An arginine on a surface loop marks one edge of this site, and a helix lined with hydrophobic side chains runs across the rest. The target is a bacterial enzyme, GDP-mannose-dependent alpha-(1-6)-phosphatidylinositol monomannoside mannosyltransferase, and the binder is a 70-residue, three-helix miniprotein. All structures and binding effects described here come from computation rather than measurement.

Target sequence: MEEKEDFYLTASRMVPYKKIDLIVEAFSQLPDKRLIVIGDGPDMGKIRKKATKNIELLGYQPFPVLKEYMQRARAFVFAAEEDFGIIPVEAQACGTPVIAYGKGGSLETVLASETGTFFYQQTAAAIVAAVHDFERKQVSFDPLKIRKHAEKFSSQRFESEIKQYVEEKLGDFITTPADCFA

Starting binder: SFEEQLERYIRKLVEIGREEFHLDEEEARELERWLKRIAEKYIGNPELGREAKEELLEAYVKYIEEILRR

Modelled complex:
């Protein structure tokens, strides 16, 4: 955590909405920048086809190994749109700035120019531009402040938010008294 | 019946998982199996229907949090 190495990291399930393929495509256009990719899933074949020499695919890794990479990475790249933004918070808890798609949960969990930077289109070009913007601003990212910011987002907070969201989608199933006996 | 109510509740939770949390087929089947195992503890005890739904929802949320963490 104290010292960052010169590589970018992304990690997630390799399902389409995570957009790992876009991140890999972007870094294929940045051959002087090292990207490490952790994860597995249906998109792995597509991701392998796009990976260039500067991109290392590690497959699935258990959490202690993932955490070590998060602690060492120069920045974590997150291209997904999702409501909760849990992975960006975990990278920030390791003191690591996040380059995030600026829609959904990441807007609530990443602070522009303090804990990370945003891109606003899910395209390889937008990710490339965001990496350059991040490097221009990198001196302003303080690992201790990033970590302190992440402390605001506890597992209990995410569990409550997920539960509330699911309860809203359940509607009738949660409000029906049919399951109660006198 | 109580068993049918639990089965419909589980199917609805898994449907939400596919639609809102982007579970693939393997993940949806894994979640459904796990929720069905939890429900088995309550078969024959319909007076515990609220407890069953609460435990199912709690397990579901933990699974979804893990999925989002990956």
């Amino acid at each position: 955590m104290e010292e960052k190495e010169d590589f970018y990291l992304t990690a997630s399930r390799m399902v389409p909405y995570k957009k790992i393929d876009l991140i890999v495509e972007a870094f294929s256009q940045l051959p002087d920048k090292r990207l490490i990719v952790i994860g597995d899933g249906p998109d792995m074949g597509k991701i392998r086809k796009k990976a260039t020499k500067n991109i290392e695919l590690l497959g699935y890794q258990p959490f202690p190994v993932l955490k070590e990479y998060m602690q060492r990475a120069r920045a974590f790249v997150f291209a997904a749109e999702e409501d909760f933004g849990i992975i960006p918070v975990e990278a920030q808890a390791c003191g690591t700035p996040v380059i995030a798609y600026g829609k959904g949960g990441s807007l609530e969990t990443v602070l522009a120019s303090e804990t990370g930077t945003f891109f606003y289109q899910q395209t390889a070009a937008a990710i490339v531009a965001a990496v350059h913007d991040f490097e221009r601003k990198q001196v302003s990212f303080d690992p201790l402040k990033i970590r302190k910011h992440a402390e605001k987002f506890s597992s209990q907070r995410f569990e409550s938010e997920i539960k509330q969201y699911v309860e809203e989608k359940l509607g009738d199933f949660i409000t029906t008294p049919a399951d109660c006996f006198a | 019946s109580f068993e049918e109510q639990l089965e419909r509740y589980i199917r609805k939770l898994v449907e939400i998982g596919r639609e809102e949390f982007h579970l693939d087929e393997e993940e949806a089947r894994e979640l459904e199996r796990w929720l069905k195992r939890i429900a088995e503890k309550y078969i024959g005890n319909p007076e515990l229907g609220r407890e069953a739904k609460e435990e199912l929802l709690e397990a579901y949320v933990k699974y979804i949090e893990e999925i989002l963490r990956r």

The binder's first and third helices lie against the target helix, while its first loop and C-terminus meet that arginine, Arg13. Mutations are always in the binder, and the residues they contact belong to the target. Each mutant is made from the working design, initially the starting binder, and compared with it.

Gln5Arg + Leu13Met + Tyr60Glu + Leu68Phe alters both contact helices. Binder Gln5 grazes Asp179, Leu13 rests on Leu170, Tyr60 covers Val166, and Leu68 sits among the target's Phe84, Ile86 and Ile162. Predicted affinity decreases sharply, and no reliable pose emerges. A charge against Val166 or crowding at position 68 could be responsible, but the mutations cannot be separated.

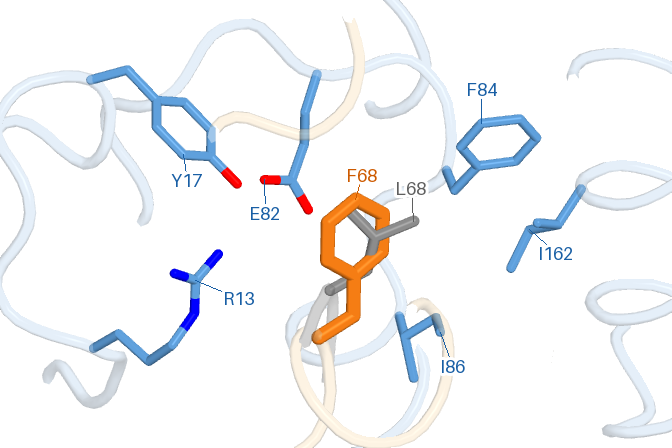
Leu68Phe near Phe84, Ile86 and Ile162, with the old side chain gray, the new one orange and target residues blue. The close-ups each come from a single predicted structure, whose polar contacts are dashed; the text follows the consensus of the predictions, so the two can differ.

In Leu23Phe + Glu65Asn, the loop leucine only brushes Arg13, while the helix 3 glutamate hydrogen-bonds to Ser155 and lies against Ile162 and the like-charged Glu159. The modelled interface deteriorates. Phe23 finds no lasting partner and Asn65 hardly reaches the target, so lost packing may outweigh any relief from repulsion.

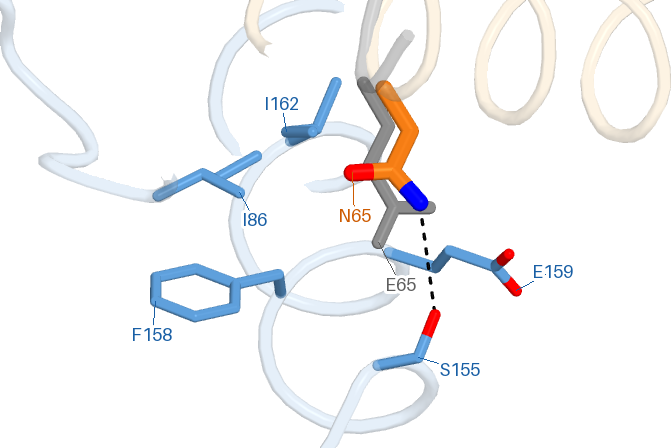
Glu65Asn beside the target's Ser155, Glu159 and Ile162.

Glu20Arg + Arg69Phe replaces two salt-bridging residues. Glu20, in helix 1, pairs with Lys169 and hydrogen-bonds to Tyr165, and C-terminal Arg69 pairs with Glu90 and touches Ile86. Predicted affinity decreases. Arg20 keeps the hydrogen bond and bridges to Asp83 instead, but Phe69, lying against Phe63 and Glu90, offers the carboxylate no charge, a plausible cost. Binder His22 also loses its backbone hydrogen bond to Arg13.

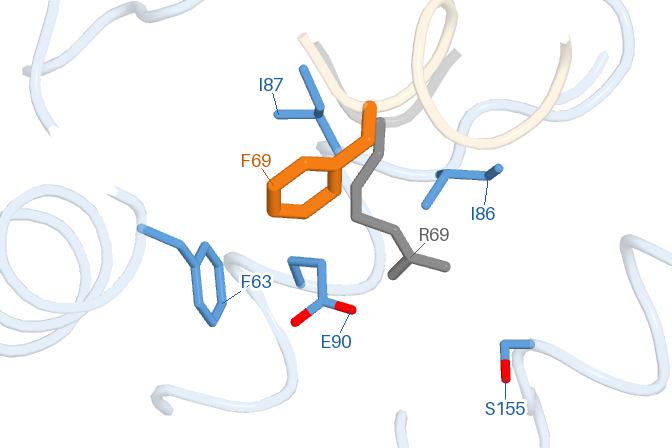
Arg69Phe with the target's Phe63, Ile86 and Glu90.

Glu20Lys + Arg50Pro changes the same glutamate, along with a helix 3 arginine that skims Asp179 and Cys180. The modelled interface improves, and this becomes the working design. Lys20 bridges to Asp83 and packs on Tyr165, while Pro50 meets Ala178. The new charge pairing may help, although Arg20 makes it too in a poorer mutant, and the proline may share the credit.

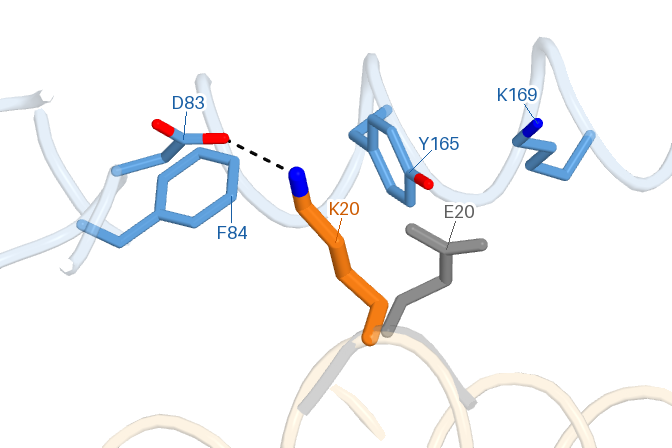
Glu20Lys among the target's Asp83, Tyr165 and Lys169.

Glu3Ala + Leu57Asn + Val61Ile + Arg70Lys falls mostly on helix 3. Glu3 has no stable partner, Leu57 covers Lys163, Val166 and Glu167, Val61 touches Glu159, Ile162 and Lys163, and Arg70 lies along Arg13 with a hydrogen bond between their backbones. The result is a decrease in predicted affinity. Ile61 and Lys70 preserve their contacts, but Asn57 only skims the target, suggesting that the lost nonpolar cover matters.

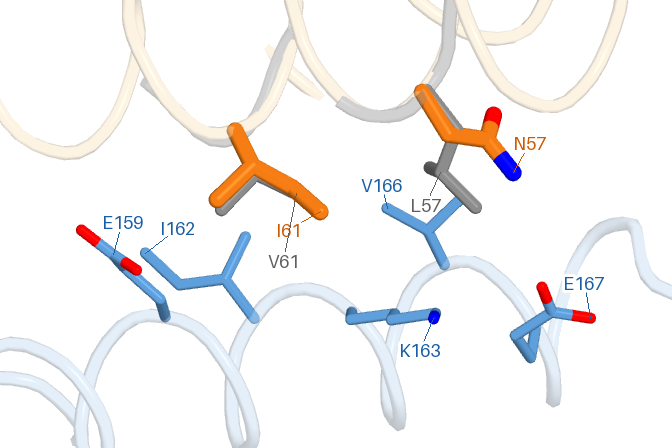
Val61Ile and Leu57Asn facing the target's Ile162, Lys163, Val166 and Glu167.

In Glu3Asp + Tyr9Val + Glu65Gln + Arg70Ala, Glu3 is again free of the target, Tyr9 rests on Leu170 and Ile174, Glu65 touches Ile86 and Glu159, and Arg70 adjoins Arg13. The modelled interface deteriorates severely, leaving the binder's placement uncertain. Shortening both Tyr9 and Arg70 may remove too much packing at once.

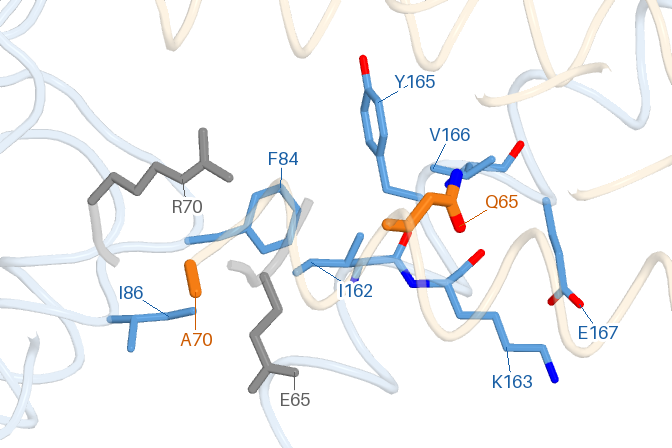
Glu65Gln and Arg70Ala laid onto the working design's pose, with the target's Phe84, Ile86 and Ile162.

Phe2Tyr + Glu65Met changes an N-terminal ring that touches Phe181 and the glutamate beside Ile86 and Glu159. Predicted affinity increases, and both mutations are carried forward. Tyr2 makes no persistent contact, whereas Met65 spreads over Ile86, Ser155, Phe158, Glu159 and Ile162. The methionine is the likelier contributor, since it sheds a repelling charge and, unlike asparagine or glutamine, offers a long nonpolar surface.

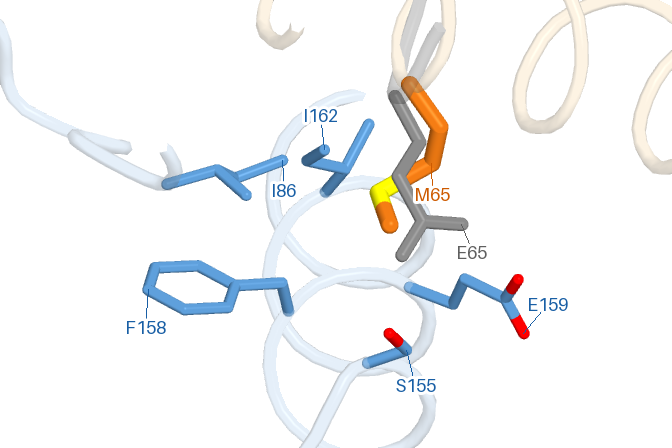
Glu65Met with the target's Ile86, Ser155, Phe158, Glu159 and Ile162.

Lys12Val + Leu68Met replaces a helix 1 lysine lying across Leu170 and Phe173 and a leucine now resting on Ile86. Here the modelled interface deteriorates. Val12 keeps both partners and Met68 adds Phe84, though binder Val61 loses Ile162. These contacts give no clear explanation.

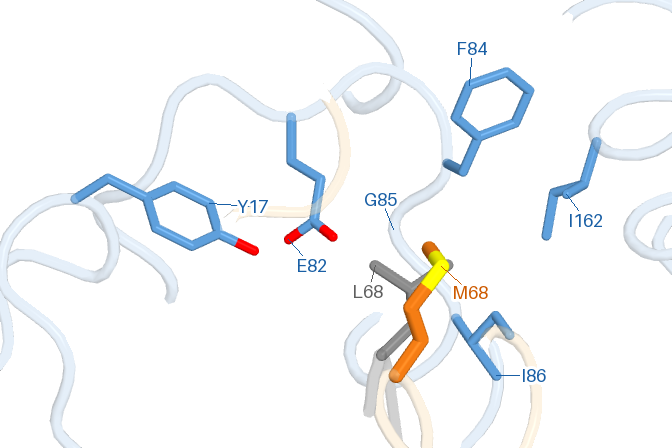
Leu68Met near the target's Phe84, Ile86 and Ile162.

Glu27Gln + Arg70His involves two partners of the target's Arg13: Glu27 salt-bridges to it from helix 2, and Arg70 packs alongside it. Predicted affinity decreases. Gln27 manages only a neutral hydrogen bond, His70 retains just the backbone bond, and binder Ile67 loses contact too. A looser hold on the arginine is the probable cause.

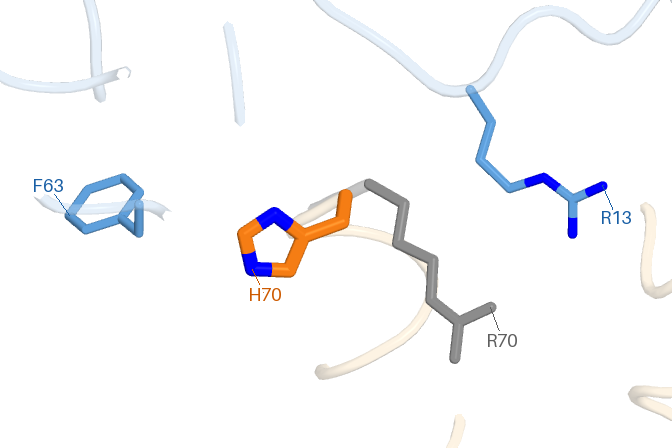
Arg70His near the target's Arg13 and Phe63.

Gln5Trp + Ile64Trp puts large rings where Gln5 touches Phe181 and Ile64 touches Ile162. The modelled interface holds about level, and the working design stays. Trp5 adds Phe173, and Trp64 adds Phe84, Tyr165 and Val166. However, binder Ile16, Lys20 and Phe21 each lose one of those last three partners, so the bulk seems to displace existing packing.

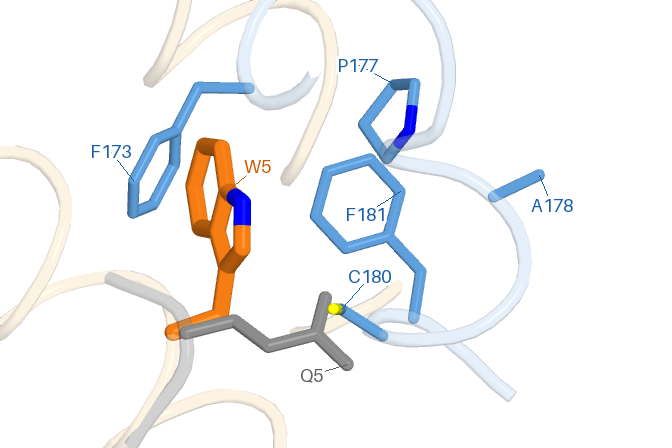
Gln5Trp beside the target's Phe173 and Phe181.

In Leu13Trp + Leu23Glu + Val61Ser + Arg70Asn, binder Leu13 lightly touches Val166 and Leu170, Val61 sits on Glu159, Ile162 and Lys163, and Leu23 and Arg70 flank the target's Arg13. A large decrease in predicted affinity follows, without a dependable pose. Crowding at position 13 and a small polar group at 61 are both possible causes.

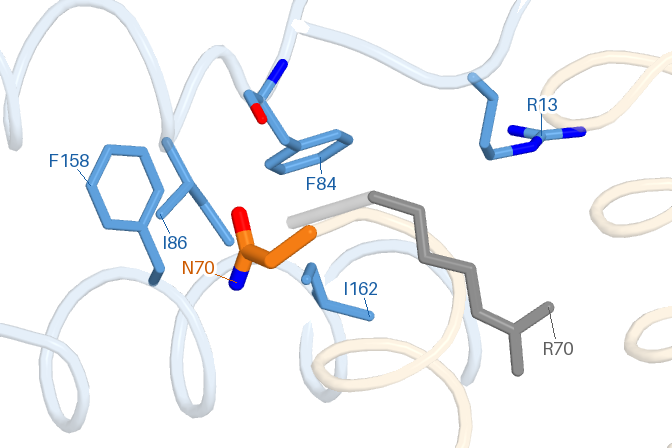
Arg70Asn laid onto the working design's pose, with the target's Arg13, Phe84 and Ile86.

His22Asp + Lys53Arg changes the loop histidine, which packs on Tyr17 and makes a backbone hydrogen bond to Arg13, and a helix 3 lysine touching Phe181. The modelled interface deteriorates markedly. Asp22 keeps both contacts, while Arg53 leaves Phe181 and merely grazes Ile174. Such modest shifts do not account for the size of the effect.

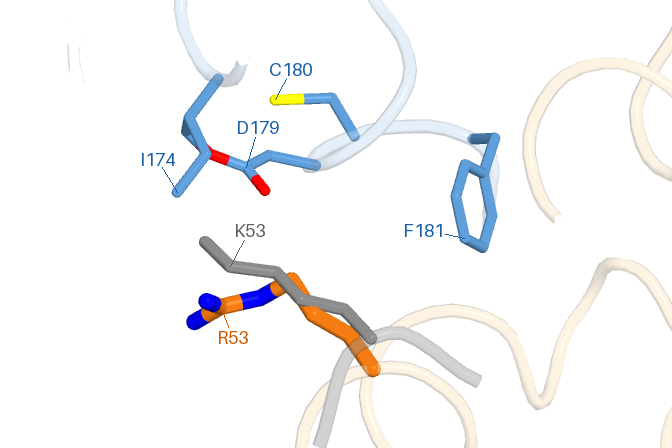
Lys53Arg near the target's Ile174, Asp179 and Phe181.

Leu6Met + Phe21Asp affects both ends of helix 1, where Leu6 touches Phe181 and Phe21 lies against Phe84 and Ile162. Predicted affinity decreases steeply, and no convincing pose remains. The aspartate is the main suspect, because it puts a charge on a hydrophobic patch in place of a ring.

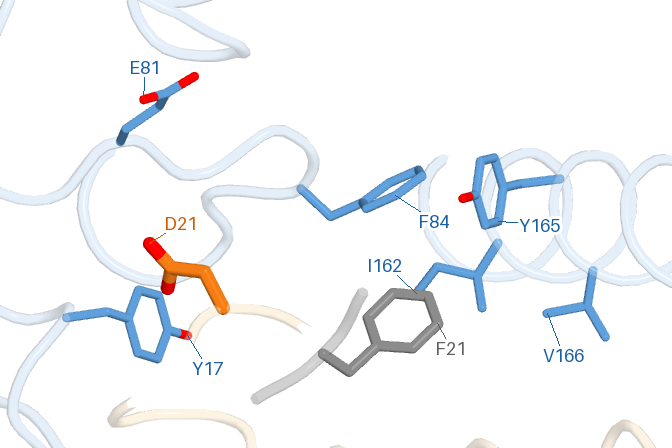
Phe21Asp laid onto the working design's pose, with the target's Phe84, Ile162 and Tyr165.

Lys12Pro + His22Ile revisits the lysine on Leu170 and Phe173 and the histidine at Arg13 and Tyr17. The modelled interface deteriorates. Pro12 loses Phe173 and may distort helix 1, while Ile22 keeps Tyr17 but loses the backbone hydrogen bond. Either could contribute.

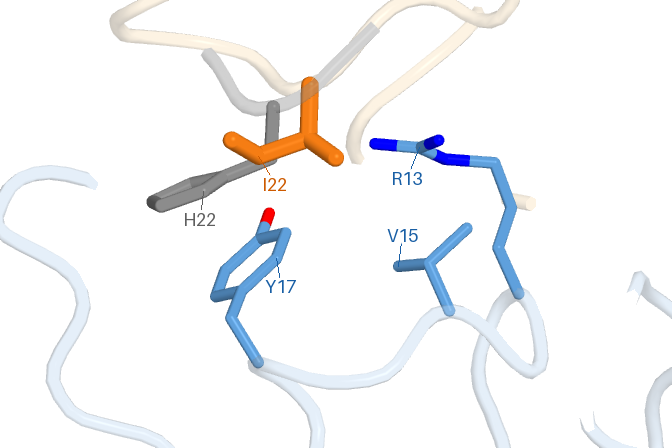
His22Ile beside the target's Arg13 and Tyr17.

Ser1Gly + Trp34Arg + Asn45Ala + Ile64Met changes three residues with no regular target contact, plus the isoleucine on Ile162. Predicted affinity increases, and all four mutations are kept. Met64 stays on Ile162, and the others remain off the interface. Binder Phe21 gains a backbone hydrogen bond to Arg13 and Leu68 regains Phe84, though Val61 loses Ile162. The binder may settle slightly differently, but no single mutation can be credited.

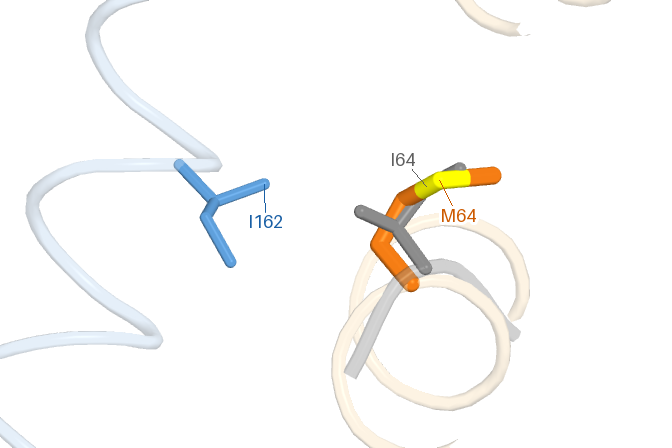
Ile64Met against the target's Ile162.

This last mutant is the best overall, with a confidently modelled interface and predicted affinity far above the start. It carries Ser1Gly + Phe2Tyr + Glu20Lys + Trp34Arg + Asn45Ala + Arg50Pro + Ile64Met + Glu65Met.

Final binder: GYEEQLERYIRKLVEIGREKFHLDEEEARELERRLKRIAEKYIGAPELGPEAKEELLEAYVKYMMEILRR

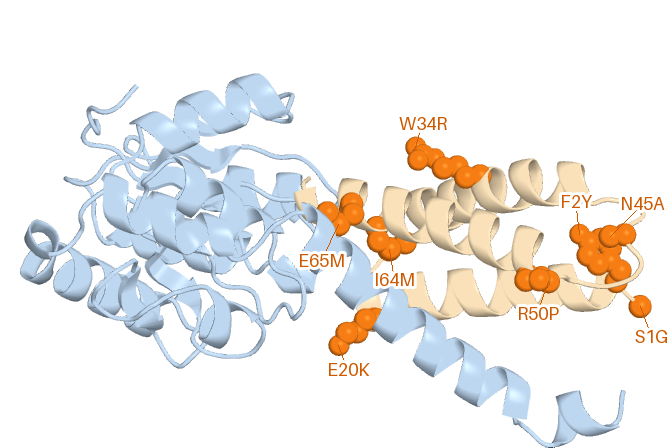
The final complex, with the target pale blue, the binder pale orange and side chains that differ from the start as orange spheres.

The predictions favor continuous nonpolar cover of the target's Phe84, Ile86, Phe158, Ile162, Val166 and Leu170. The binder supplies it through aromatic residues at 9, 21 and 60, aliphatic ones at 13, 16, 57, 61 and 68, and methionines at 64 and 65. Around this patch they favor complementary charges, with binder Lys20 at Asp83, Glu27 at Arg13 and Arg69 at Glu90. The target's Arg13 also takes backbone hydrogen bonds from binder Phe21, His22 and Arg70.

With the caution that every mutant combines several changes, the models argue against short polar or acidic side chains on the hydrophobic patch, against losing those salt bridges, and against replacing Lys12, His22 or Arg70. Tryptophans at 5 and 64 together bring no predicted gain.